# Nanobody variants against a VRR-NUC domain-containing protein

The surface this nanobody covers on its target, a VRR-NUC domain-containing protein, combines a largely hydrophobic patch of helices with a loop near the N-terminus.

Target sequence: MTTLSATGRLPAGHPIHTLTEKQLQGTITDMATLLGWRWFHVHDSRRSPAGFPDLVLVHPGQGRTLWRELKTAKGRVSPDQKVWLADLVAAGEDADVWRPADLASGRVLAELRGQG

Starting nanobody: EVQLVESGGGLVQPGGSLRLSCAASGFIFMIYPMSWVRQAPGKGLEWIGRIDLLSYVYYNPSLKSLVTISRDNSKNTLYLQMNSLRAEDTATYYCARGAGDTSYSYGGLDIWGQGTTVTVSS

In silico complex, binder last:
């Protein structure tokens, strides 16, 4: 028996579909704090280079740093954001996008736990 | 130490109801999705359902009318309510913690309880 979440879209009634970016950020940063991460979220992107990731997380105990762009389910990653994420990855950093579905599927939790 | 301990199993007559509990300790319960899985004697594992950190529940469609999964994060406890039980519901019932990405096959159930046995018999 396969799980419903393993093969398909989240159900239409799932509360994740209505999460704002701010709500997504709040939930993720609360989780990260509980798991021992320090984080920084950019509050005023107009004073940052275009496309700079909104969220940086560091866990000294795991020896890890994560760079994450947060998007709503329908939010698009801008060209400037794509360039920043790609450049960070090329420089050896763990950079990617998190969306509400990643919270519901357990991907955010898995990435915060490391090789868990 | 991370533990899951199921309770509430026993002998019940056909048509009866039973509520199982799963007490969690040693980890931050509220941020983990949790699942119930059962195994009838001599059979393979059958997934019952999963409740995520937002308390949304995904059910095995064949069991959805018979079961209700809930959680109480203040008590670190997962629940399975079963109604209108039949002999084919006789099984060992396990709770399990999800720690994997469910975007692929099965979500990575990494910590399992020892199980509690439910017997449905006249």
């Amino acid at each position: 028996m396969t799980t419903l979440s393993a093969t398909g879209r989240l159900p239409a009634g799932h509360p994740i579909h209505t999460l704002t970016e701010k709500q997504l950020q709040g939930t993720i940063t609360d989780m990260a704090t509980l798991l021992g991460w320090r984080w920084f979220h950019v509050h005023d992107s107009r004073r940052s280079p275009a496309g700079f990731p909104d969220l940086v997380l560091v866990h000294p105990g795991q020896g890890r740093t994560l760079w994450r762009e947060l998007k709503t389910a329908k939010g698009r990653v801008s060209p400037d954001q794509k360039v920043w994420l790609a450049d960070l990855v090329a420089a050896g950093e763990d950079a990617d996008v998190w969306r509400p579905a990643d919270l519901a599927s357990g991907r955010v939790l898995a990435e915060l736990r490391g090789q868990g | 130490e991370v533990q899951l301990v199921e309770s509430g199993g026993g002998l019940v007559q056909p048509g009866g109801s039973l509520r199982l509990s799963c007490a969690a300790s040693g980890f931050i319960f509220m941020i983990y999705p949790m699942s119930w899985v059962r195994q009838a004697p001599g059979k393979g594992l059958e997934w019952i359902g999963r409740i995520d950190l937002l308390s949304y529940v995904y059910y095995n469609p064949s069991l959805k009318s018979l079961v209700t999964i809930s959680r109480d994060n203040s008590k670190n406890t997962l629940y399975l309510q079963m109604n209108s039980l039949r002999a084919e519901d006789t099984a060992t019932y396990y709770c399990a913690r999800g720690a994997g990405d469910t975007s692929y096959s099965y979500g990575g159930l990494d910590i399992w309880g020892q199980g509690t046995t439910v017997t449905v018999s006249s």

All structures and effects here are computed rather than measured, and come from comparing predicted interfaces. Numbering runs sequentially along each chain, without an antibody scheme, and residues belong to the binder unless marked as the target's.

1. What does M30K/Y58D, in CDR1 and CDR2, do to the starting design? Result: It is predicted to boost binding greatly and becomes the best design so far. Position 30 grazes target L34 either way. Y58 lies against target L10 and P11 and hydrogen-bonds to target H14, whereas D58 only brushes target L4. These thinner contacts do not explain the gain.

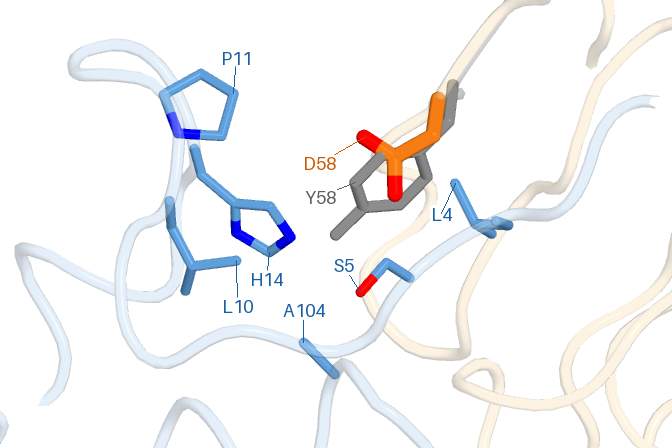
Y58D near target L4, L10, P11 and H14, with the old side chain gray, the new one orange and target residues blue. These views use one predicted model apiece and draw its polar contacts as dashes; the discussion ignores those that don't recur across predictions.

2. How does I31Y/Y56H, in CDR1 and CDR2, fare? Result: It comes out far behind in the prediction and is dropped. I31 rests on target M31 and L35, and Y56 on target H14 and P15, but the variant cannot be placed reliably. Tyrosine may crowd the helix, or histidine may cover less of the target's proline.

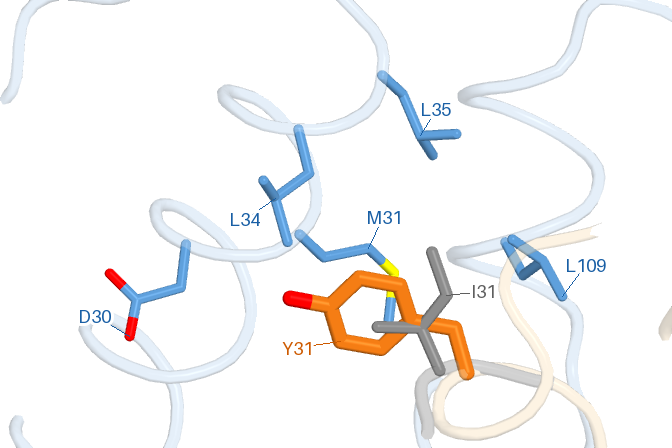
I31Y beside target M31, L34, L35 and L109.

3. What follows from L54Q/Y56F in CDR2? Result: The predicted effect is strongly negative, so round 1's design stays. Beforehand, L54 meets target I16 and Y56 meets target H14 and P15; afterwards, the binding position is uncertain. A polar glutamine may suit that hydrophobic contact poorly, though the missing tyrosine hydroxyl could also matter.

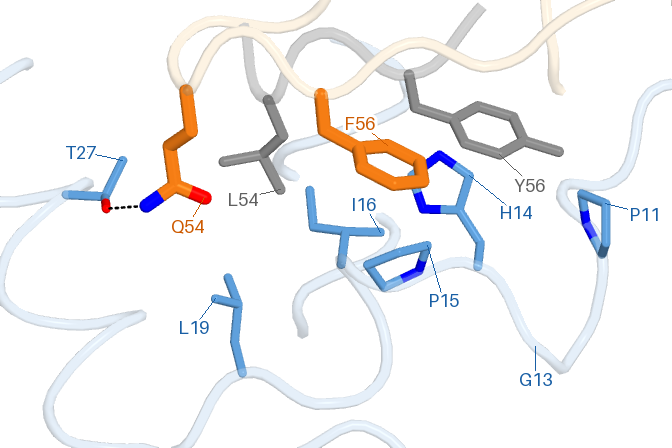
L54Q/Y56F with target H14, P15, I16 and L19.

4. What about D52S/Y104F, in CDR2 and CDR3? Result: It is predicted to diminish binding and is set aside. S52 loses the aspartate's light touch on target H14 and A104, while F104 newly grazes target S105. The binder shifts, gaining contacts with target L4, T7 and L19. It also loses R50's hydrogen bond to the target A104 backbone and D110's salt bridge to target R113, which may outweigh those gains.

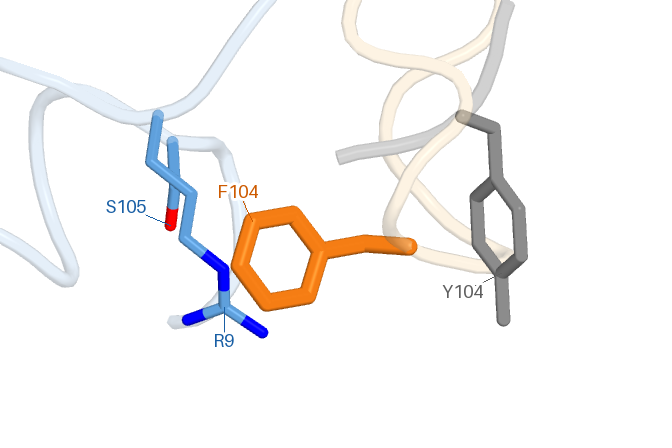
Y104F near target R9 and S105, with the old binder overlaid on the new pose.

5. How does P33F/Y106P, in CDR1 and CDR3, compare? Result: It comes out ahead in the prediction, and both edits carry forward. P33 only skims target L109, whereas F33 settles against target A104; position 106 has no stable contact either way. The binder shifts, bringing K30, L54 and D101 against target L34, L19 and R9, respectively. Y32 stops packing against target R113, and the two polar links lost in round 4 go too, so they appear dispensable here. The phenyl ring plausibly fills spare room, but proline could also help by stiffening CDR3.

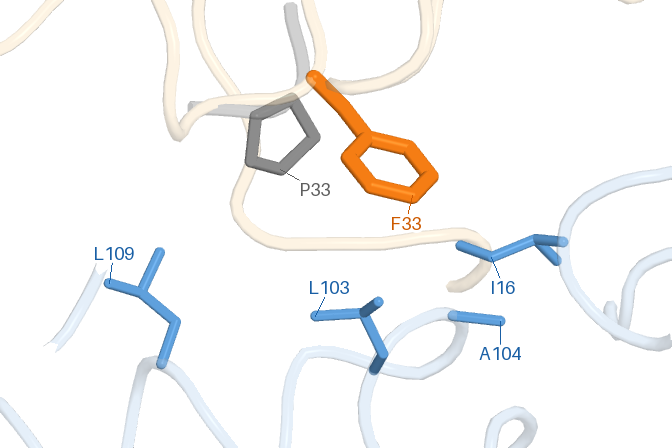
P33F among target I16, L103, A104 and L109.

6. What happens with D58H/G100L, in CDR2 and CDR3? Result: Predicted binding diminishes sharply, and neither edit is kept. D58 lightly touches target L10 and H14, and G100 skims target A104, S105 and G106. The variant has no dependable placement. Leucine may not fit where glycine, which lacks a side chain, approaches the target.

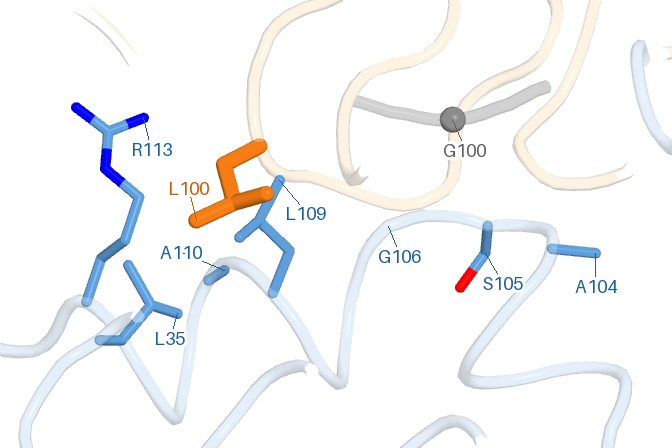
G100L overlaid on the earlier pose, near target A104, S105 and G106.

7. Where does R50K/D101S, in CDR2 and CDR3, land? Result: It falls far behind in the prediction and is discarded. R50 merely brushes target L10, but D101 lies against target R9, L10 and A104 and hydrogen-bonds to the backbones of the latter two. The edited binder finds no convincing position, perhaps because serine is too short to replace aspartate against the target loop.

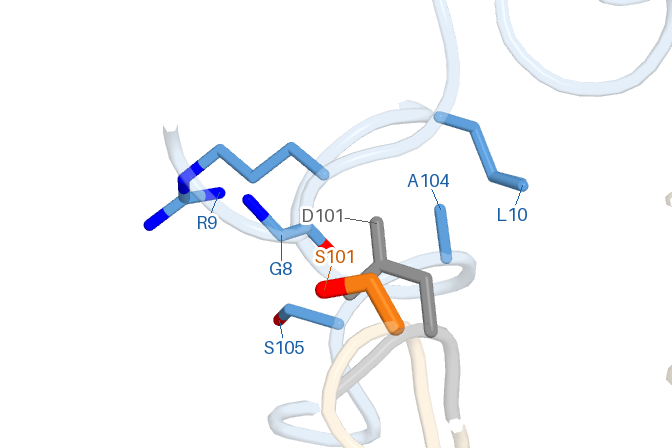
D101S overlaid on the earlier pose, near target R9, L10 and A104.

8. What is the effect of G100S/P106L in CDR3? Result: The predicted effect is strongly negative, leaving round 5's design in place. S100 still grazes target S105 and G106 but no longer target A104, and position 106 remains without a stable contact. Y56 and D101 even gain contacts with target I16 and S105, respectively. The contacts do not account for the drop; replacing glycine and proline may alter the loop's preferred shape.

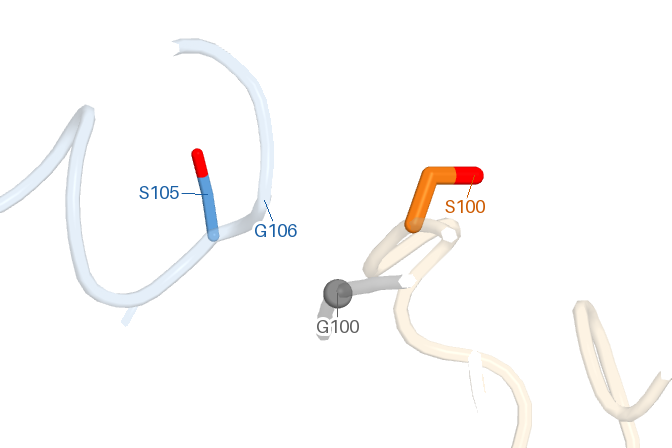
G100S near target S105 and G106, with the old binder overlaid on the new pose.

9. How does D58Y/G100L, in CDR2 and CDR3, turn out? Result: It is predicted to diminish binding greatly and is dropped. The light contacts of D58 with target L10 and H14, and of G100 around target S105, give way to an uncertain placement. G100L, shared with round 6, is a suspect, though neither round isolates it.

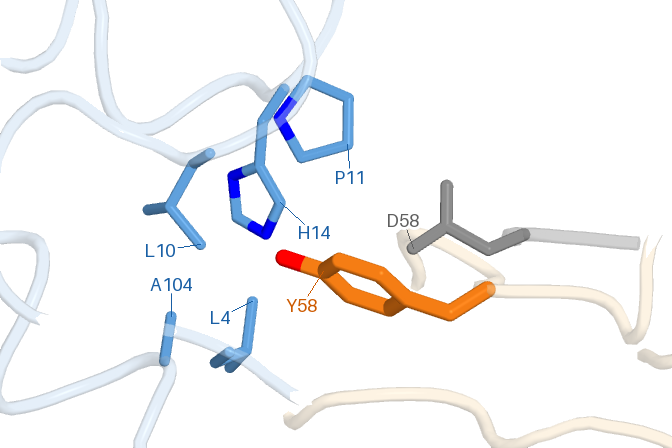
D58Y beside target L10, P11 and H14.

10. What does I31F/D58L do in CDR1 and CDR2? Result: The prediction puts it far behind, and it is not retained. F31 keeps target M31 and L109 but trades target L35 for L34, while L58 only grazes target R9 and P11. D52 gains a hydrogen bond to target H14, yet K30 loses its packing with target L34, and L53 with target M31. The larger ring may disturb its neighbours' fit along the helix.

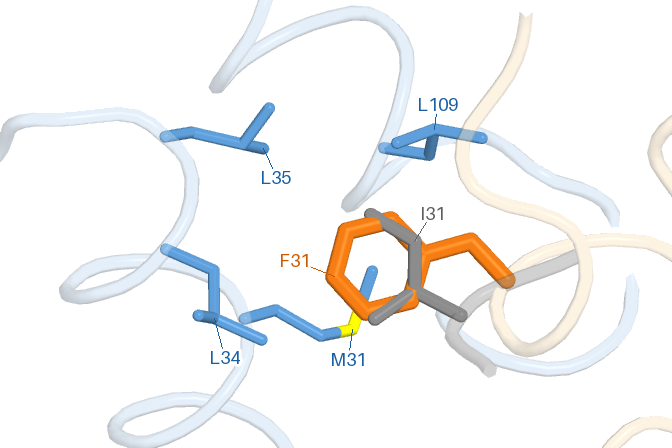
I31F among target M31, L34, L35 and L109.

11. And I31F/G100L, in CDR1 and CDR3? Result: The predicted effect is large and negative, so both edits are discarded. I31 nestles among target M31, L35 and L109, and G100 sits near target S105, but the variant yields no trustworthy arrangement. Added bulk at either site could be responsible.

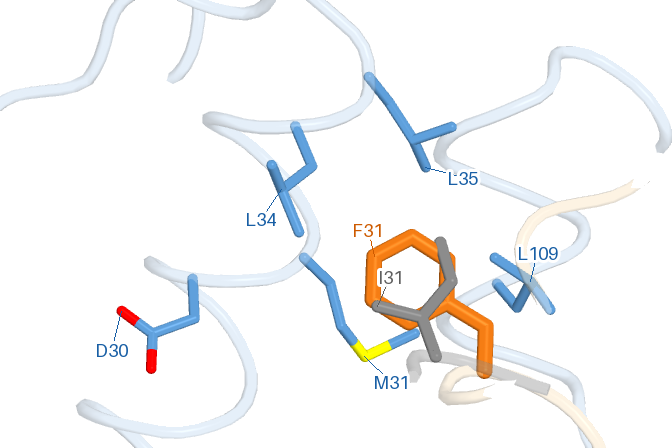
I31F with target D30, M31, L34, L35 and L109.

12. What comes of I28F/Y32I in CDR1? Result: It comes out far behind in the prediction and is set aside. I28 leans on target L34, while Y32 covers target L109 and hydrogen-bonds to target R113. The new contacts are uncertain, but isoleucine cannot make a side-chain hydrogen bond, and phenylalanine may fit the helix less well.

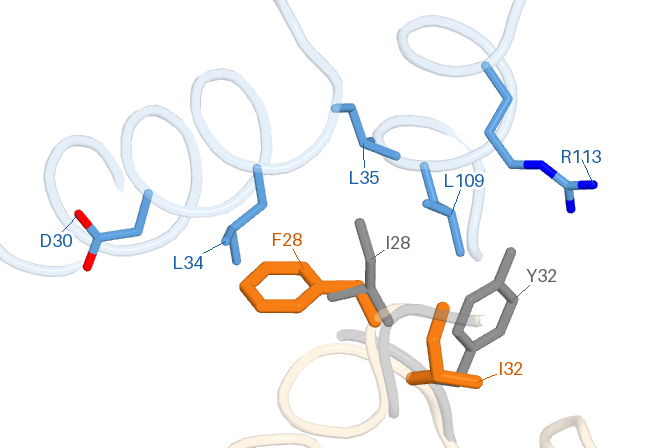
I28F/Y32I overlaid on the earlier pose, near target L34, L109 and R113.

13. How does Y59F/D101Y, in CDR2 and CDR3, perform? Result: It is predicted to diminish binding substantially, and round 5's design stands. Position 59 has no lasting contact in either form. Y101 keeps the backbone bond to target A104 and adds a hydrogen bond to target H14, but loses target R9 and the bond to the target L10 backbone. Aspartate's grip on that loop may be worth more than the ring's new contacts.

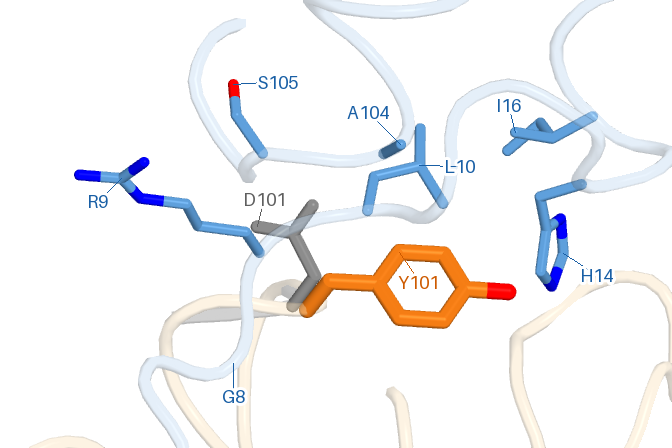
D101Y among target R9, L10, H14 and A104.

14. What happens with K30M/D58Y, which reverses round 1? Result: The predicted effect is positive, making this the best design so far. M30 rests on target L34 as lysine does, while Y58 replaces aspartate's glancing contacts with packing along target R9, L10 and P11. D52 gains a hydrogen bond to target H14 and A99 meets target L109, although L54 leaves target I16. The opposite swap is favored in round 1, so the preference probably depends on P33F/Y106P and the accompanying shift.

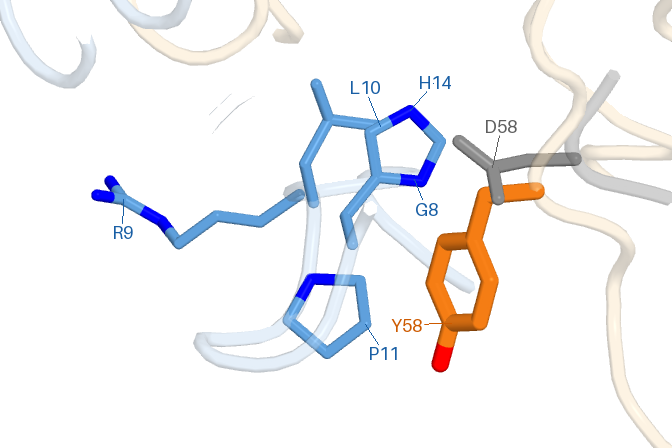
D58Y alongside target R9, L10, P11 and H14.

15. What does G100N/T102A bring to CDR3? Result: Predicted binding diminishes steeply, and round 14's design stays. G100 skims target A104, S105 and G106, and T102 brushes target R9 and S105; the variant cannot be positioned with confidence. The loop may need glycine's small size or flexibility, though losing threonine could contribute.

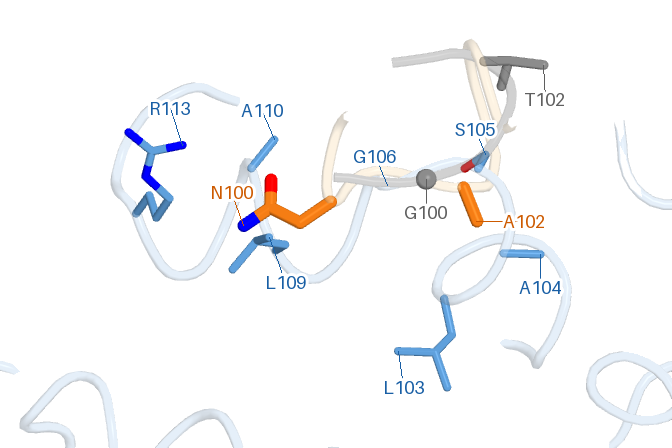
G100N/T102A overlaid on the earlier pose, near target A104, S105 and G106.

16. How does Y32W/G100T, in CDR1 and CDR3, compare? Result: It trails far behind in the prediction and is dropped. Y32's contacts with target L109 and R113, and G100's around target S105, have no reliable counterpart in the variant. Tryptophan is larger and lacks the hydroxyl, while branched threonine restricts the backbone; either could spoil the fit.

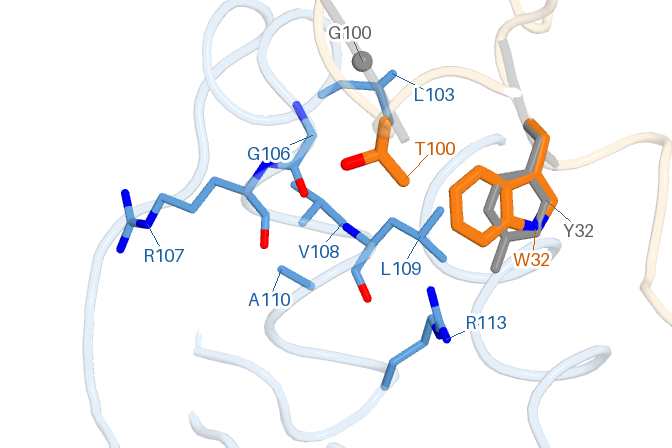
Y32W/G100T overlaid on the earlier pose, near target G106, L109 and R113.

17. What about Y32F/L53Y, in CDR1 and CDR2? Result: The predicted effect is strongly negative, and neither edit is kept. Y32 hydrogen-bonds to target R113 and L53 tucks among target T27, M31 and L103, whereas the variant's placement is unresolved. Removing the hydroxyl may break that bond, and tyrosine may overfill the leucine's niche.

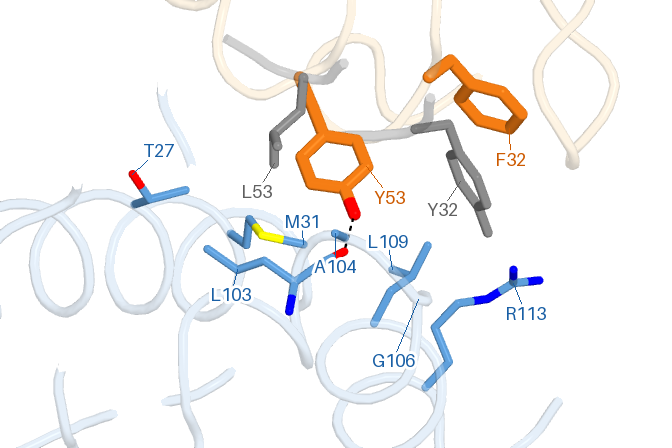
Y32F/L53Y with target T27, M31, L103, L109 and R113.

The overall best is round 14's design, which differs from the start only by P33F/Y106P and comes out far ahead of it in the prediction, with a confidently modelled interface.

Final nanobody: EVQLVESGGGLVQPGGSLRLSCAASGFIFMIYFMSWVRQAPGKGLEWIGRIDLLSYVYYNPSLKSLVTISRDNSKNTLYLQMNSLRAEDTATYYCARGAGDTSYSPGGLDIWGQGTTVTVSS

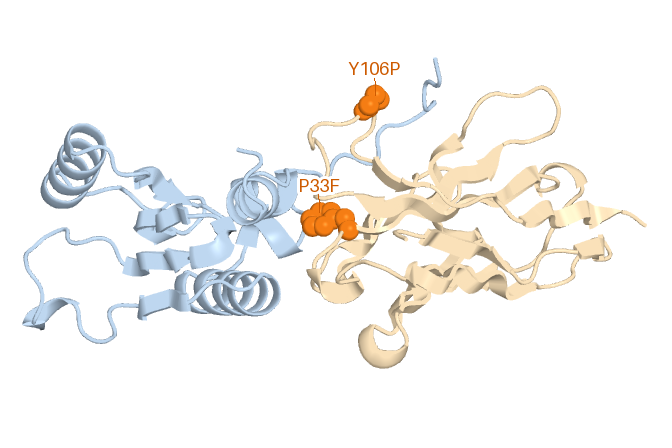
The whole final complex, with the target pale blue, the binder pale orange and side chains that differ from the start as orange spheres.

The predictions favor a binder that covers the target's helices with moderately sized hydrophobic side chains: I28 and M30 on target L34, I31 on target M31, L35 and L109, L53 near target L103, and L54 on target L19. They favor aromatic rings at Y32, which also hydrogen-bonds to target R113, and at F33, against target L10 and A104, accompanied by P106. In that setting Y58, paired with M30, suits the target's N-terminal loop. Polar anchors come from D101 to the target L10 and A104 backbones, R50 to the target G8 backbone, and D52 to target H14.

Because the edits come in pairs, individual causes remain inferences. Still, the predictions argue against aromatic bulk at binder positions 28, 31 and 53, and against replacing Y32, Y56 or D101. They also favor keeping G100, since every variant with a side chain there falls far behind.